The target is a helix-turn-helix transcriptional regulator from Streptomyces: MIRSGGRGALSAPQAYALGHRLREVREEQGLTRGQAADAAALFPTWISQIEGGEIHDLETVRAYARALGARVTGPRVMGARTARVRRP

The starting design is a 90-residue minibinder: MKKIESFEEAIALLRKLRKKFEREAEKEEISEELREVLKKALLKIENGLELLSEEEIKFIPKSNKKDFLEGFRKDIEELMKRVNEAIKKQ

Backbone model:
Amino acid sequence: MIRSGGRGALSAPQAYALGHRLREVREEQGLTRGQAADAAALFPTWISQIEGGEIHDLETVRAYARALGARVTGPRVMGARTARVRRP
Amino acid sequence: MKKIESFEEAIALLRKLRKKFEREAEKEEISEELREVLKKALLKIENGLELLSEEEIKFIPKSNKKDFLEGFRKDIEELMKRVNEAIKKQ
């Protein structure tokens, strides 16, 4: 049972899709990874790993998305219907 | 700086730095520049500690652990450099 609420594990395809979309959101804002790290108040390694799809923890990915002004709706990231990942 | 070989070591280092930077932030008459640098550093440390909690680290693939920790070590070195430079400029 997942006791952490929205902390579920992401599958590899889900982590990749979320990371890719978050990279697109960051790039649309004109931010380098270093600038996004400062804005998110995260160490840059978190940004690199999240965008590369290496982080399977949903809450970690959500924390980065929140800093970019985007939303991640549960572990579902497939398709354009997760437009909440895009901030603007 | 010493290699970080486990998440527990990373956590211990962050806790040590938090204590050190909190002490710097409590000193009298620190410049606004140093105050802002310390505030941002402490926020990164607090977020890092939250994300490295026992419940979160199990979702980082074991095959990725070494690269993650090495990147993290370098990030901490850069953060310490930024803080130390701000202290020296004060």

The site centres on the target's A41–L42–F43 loop and the helix that follows, which bears P44, T45, W46 and Q49, with D38 to one side. The binder meets it mainly with helices 2 and 3 and their connecting loop. All structures and outcomes here are computed, and none is measured. Each round alters the reference, the best design so far.

## Round 1

K44T+N64K is predicted to be deleterious. In helix 2, T44 still lies against target residues 41–43 but cannot form lysine's salt bridge to target D38. In the loop, K64 trades a hydrogen bond with target Q49 for a salt bridge with target E54. Either loss could be responsible.

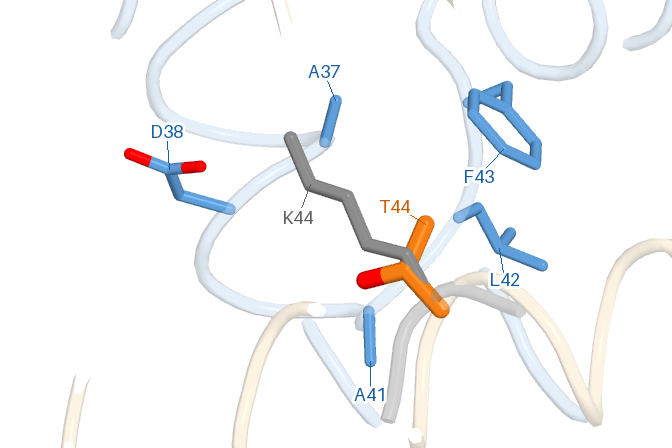
K44T beside target D38, A41, L42 and F43, with the old side chain gray, the new one orange and the target blue. The close-ups each come from a single predicted structure, whose polar contacts are dashed; the discussion ignores those that don't recur across predictions.

## Round 2

F59Y+I60V leaves the modelled interface essentially unchanged. The smaller V60 still reaches target W46, while Y59 keeps target A9 and D57 but loses target H56. This loop appears to tolerate conservative substitutions.

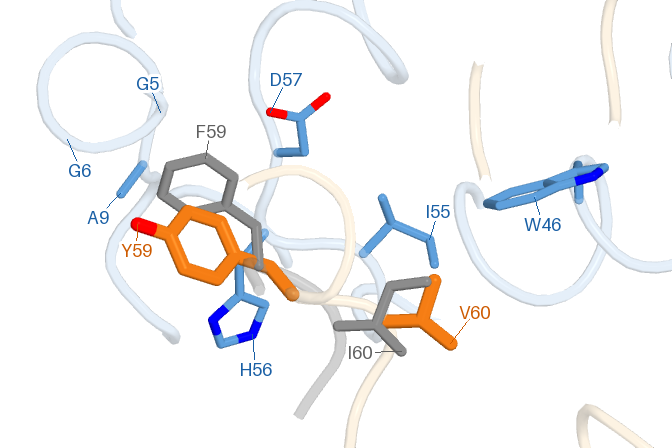
F59Y+I60V with target A9, W46, H56 and D57.

## Round 3

With N47P+I76K, predicted affinity decreases sharply. The binder shifts, P47 lacks asparagine's hydrogen bond to the target A41 backbone, and K76 in helix 3 scarcely reaches target F43, against which isoleucine packed. Proline probably strains helix 2, and lysine brings charge to a nonpolar contact, but their effects cannot be separated.

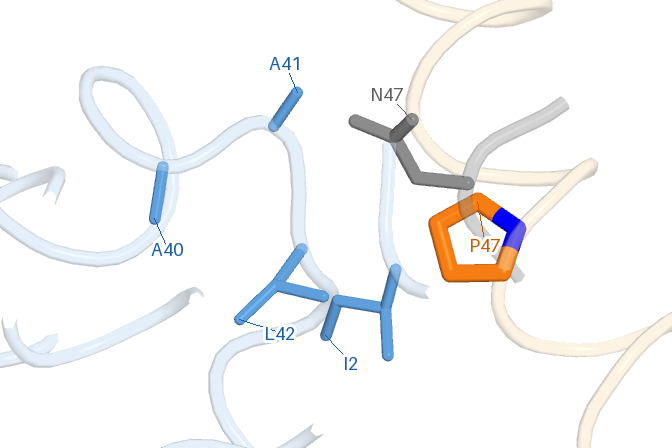
N47P near target A41 and L42.

## Round 4

The modelled interface deteriorates with K44R+F59M. R44 keeps the salt bridge to target D38 and adds a hydrogen bond to the target L42 backbone. M59 loses target H56, but so did Y59 without penalty, so the contacts offer no clear explanation.

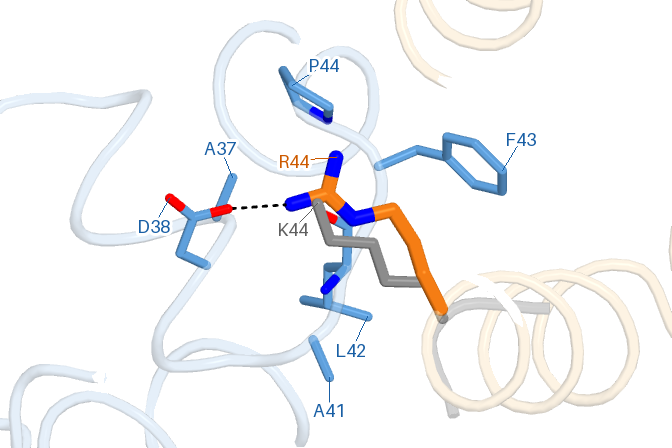
K44R beside target D38, L42 and F43.

## Round 5

L51W+F68N decreases predicted affinity. W51 in helix 2 adds target L42 and I50 to leucine's contacts with target W46 and T60. In helix 3, N68 hydrogen-bonds to target Q49 but gives up phenylalanine's packing across target T45, W46 and Q49. Lost aromatic packing or crowding by tryptophan may outweigh the gains.

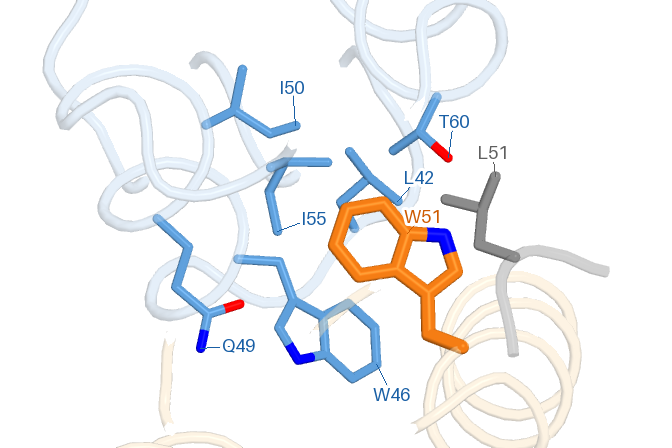
L51W among target L42, W46, I50 and T60.

## Round 6

With G48S+E55M, both in helix 2, the modelled interface improves. Glycine hardly reached target W46, whereas S48 hydrogen-bonds to it and packs against target F43. A small hydroxyl side chain plausibly fills a gap while partnering the indole NH. M55 only grazes target R7, where glutamate had no lasting contact. This design becomes the reference.

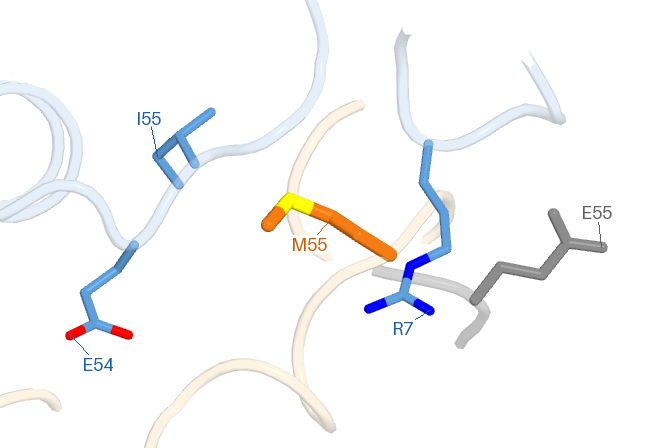
E55M near target R7, with the old binder superimposed on the new pose.

## Round 7

M55I+D75I is predicted to be strongly deleterious. No reliable binding arrangement emerges. In the reference, D75 of helix 3 packs against target F43 and P44 and hydrogen-bonds to both the backbone and side chain of target T45. Aspartate suits the exposed NH groups at the start of a helix, and isoleucine cannot accept their hydrogen bonds. That seems a likelier cause than changing the marginal M55.

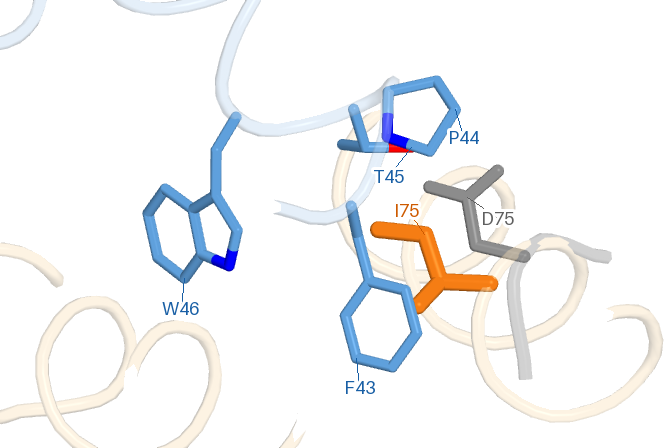
D75I overlaid on the earlier design's pose, beside target F43, P44 and T45.

## Round 8

Predicted affinity holds steady with S48T+E50A. T48 preserves the hydroxyl, the hydrogen bond to target W46 and the contact with target F43, so either small alcohol appears to fit. Position 50, in helix 2, has no persistent target contact as glutamate or alanine.

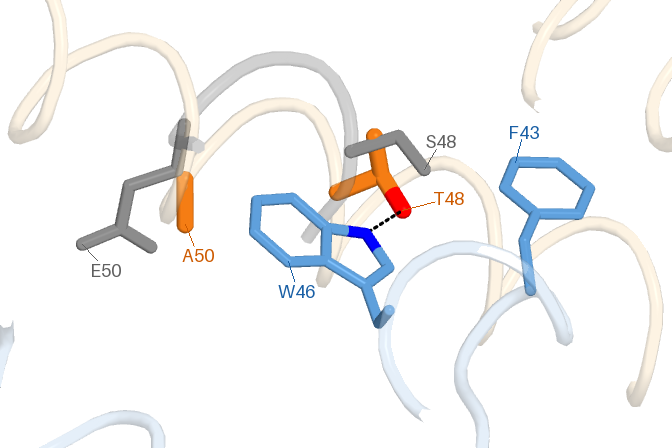
S48T+E50A with target F43 and W46.

## Round 9

The modelled interface deteriorates severely with L51Y+D75I. Again the binder finds no dependable placement. D75I is common to both such results, which strengthens the case for its hydrogen bonds to target T45. Replacing the leucine against target W46 and T60 with a bulkier tyrosine may also contribute.

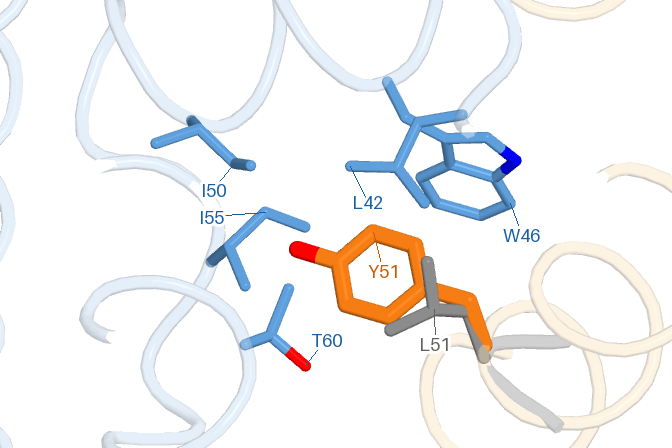
L51Y overlaid on the earlier design's pose, near target W46 and T60.

## Round 10

M55E+R82K is predicted to be neutral. Restoring E55 removes the faint contact with target R7, and K82 in helix 3 loses arginine's salt bridge to target D38. Neither interaction seems essential, which points to S48 as the source of the gain in round 6.

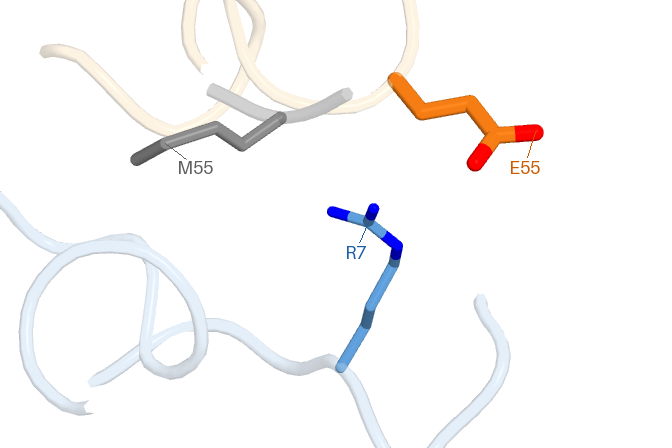
M55E near target R7, with the old binder superimposed on the new pose.

## Round 11

Predicted affinity decreases with L52Y+F72I. Y52 in helix 2 touches target W46, as leucine did. In helix 3, however, F72 spanned target F43 and W46, whereas I72 reaches only target T45, and binder I76 also loses target F43. The shorter, branched side chain probably cannot bridge the two rings.

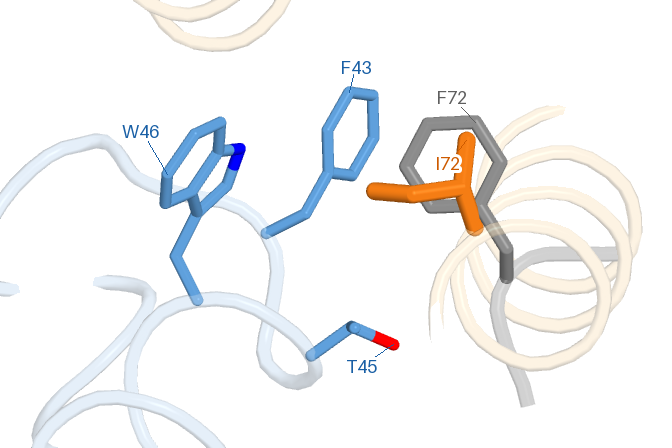
F72I with target F43, T45 and W46.

## Round 12

N47S+F68W is predicted to be deleterious. S47 retains the hydrogen bond to the target A41 backbone. W68 keeps target W46 and Q49 but loses target T45, as does the backbone of binder F72. The larger ring may disturb the seating of helix 3, although the serine cannot be excluded as a cause.

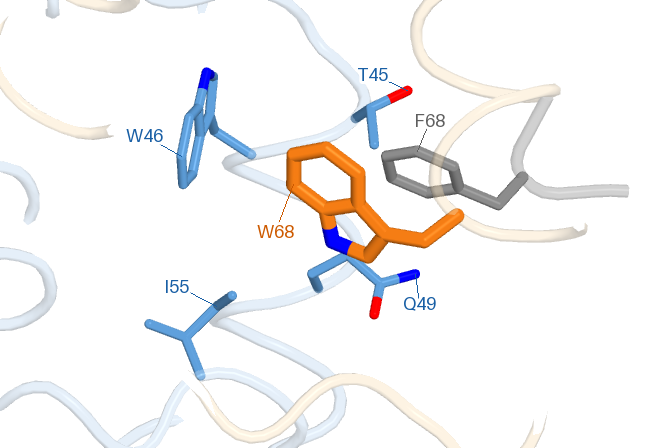
F68W beside target T45, W46 and Q49.

## Round 13

K40L+E50Y increases predicted affinity. Neither of these helix 2 positions had a lasting target contact in the reference. Now L40 packs against target D38 and A41, and Y50 against I2 and R3 near the target's N-terminus. Both add packing surface at the rim, and the pair is carried into the new reference.

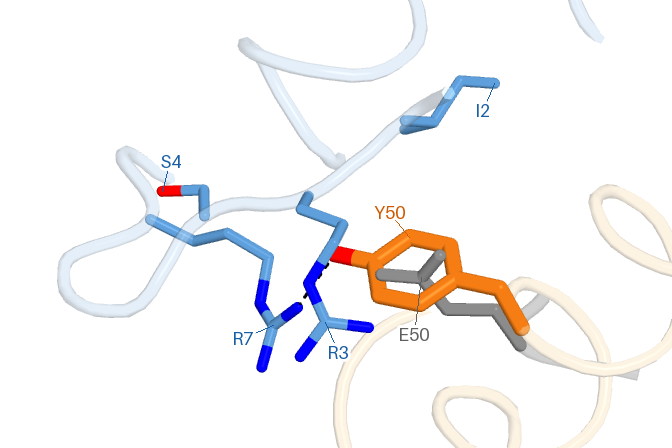
E50Y next to target I2 and R3.

## Round 14

Y50T+E54Y makes no appreciable difference to the modelled interface. T50 gives up target I2 and R3, and binder position 54, in helix 2, stays out of contact with either side chain. The packing of Y50 therefore seems dispensable.

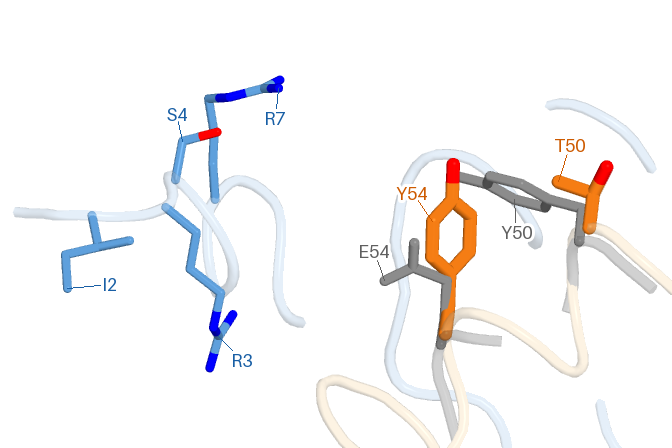
Y50T+E54Y with target I2, R3, S4 and R7.

## Round 15

The predicted effect of S63D+G71A is neutral. Loop position 63 remains free of the target. In helix 3, A71 keeps glycine's backbone hydrogen bond to target T45 and adds packing against it, while binder F72 loses its own bond to that residue. The changes may offset each other.

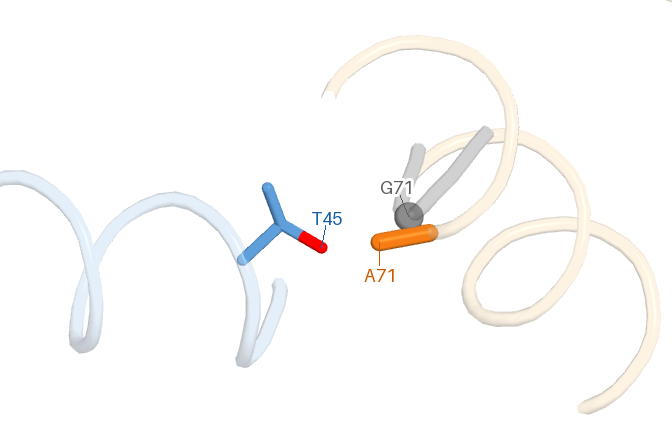
G71A against target T45.

## Round 16

With Y50K+R82K, predicted affinity stays about level. K50 loses target I2 and R3, and K82 only brushes target D38 where arginine formed a salt bridge. A second harmless replacement of Y50 suggests that L40 supplies most of the gain in round 13.

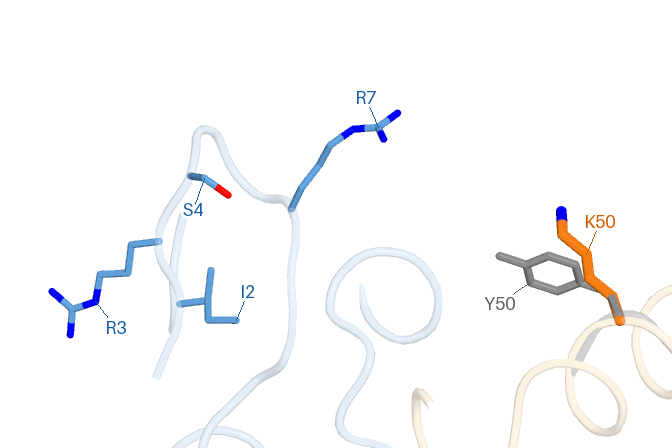
Y50K near target I2 and R3.

## Round 17

N47L+K62R is predicted to be neutral. L47 loses the hydrogen bond to the target A41 backbone but keeps asparagine's packing against target L42, and loop position 62 stays clear of the target. That bond appears optional, so its loss alone is unlikely to explain round 3.

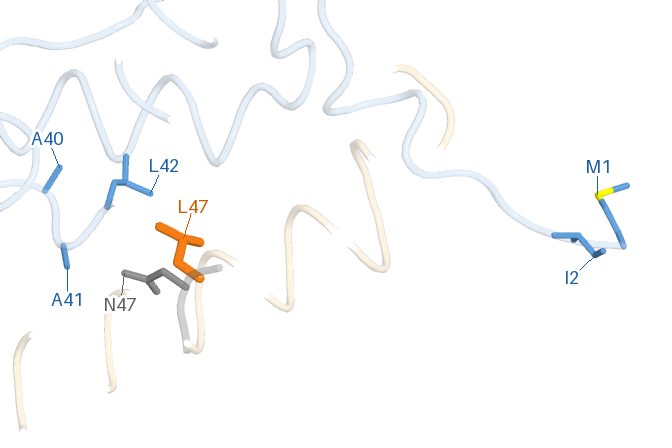
N47L beside target A41 and L42.

## What the predictions favor

The best design is the round 13 reference, carrying K40L+G48S+E50Y+E55M. Its interface is modelled with confidence, and its predicted affinity is far above that of the start.

Final sequence: MKKIESFEEAIALLRKLRKKFEREAEKEEISEELREVLKLALLKIENSLYLLSEMEIKFIPKSNKKDFLEGFRKDIEELMKRVNEAIKKQ

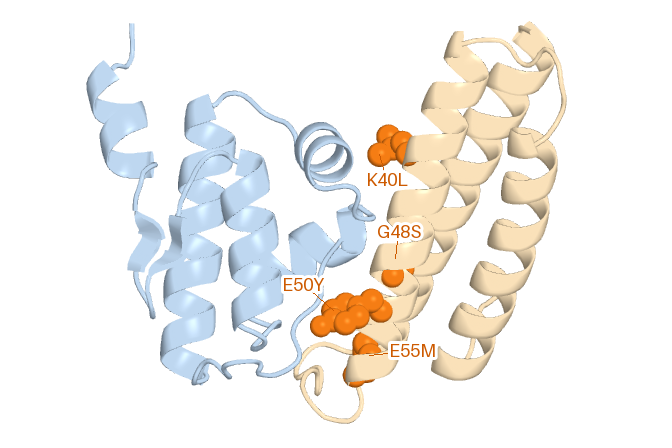
The final complex, with the target pale blue, the binder pale orange and side chains that differ from the start as orange spheres.

Substitutions came in pairs, so the role of each position is inferred. The predictions favor nonpolar cover for target F43 and W46: binder F72 spans both, L14, I76 and L79 meet the former, and L51, L52 and F68 the latter. They also favor aspartate at binder position 75 to hydrogen-bond with target T45, and serine or threonine at 48 to hydrogen-bond with target W46. Near target D38 and A41, they favor leucine at binder position 40 and lysine at 44.

Binder positions 50, 54, 55, 62, 63 and 82 appear tolerant. The modelled results argue most strongly against isoleucine at 75 and against proline at 47 combined with lysine at 76. They also discourage large aromatics at 51 and replacing the phenylalanine at either 68 or 72.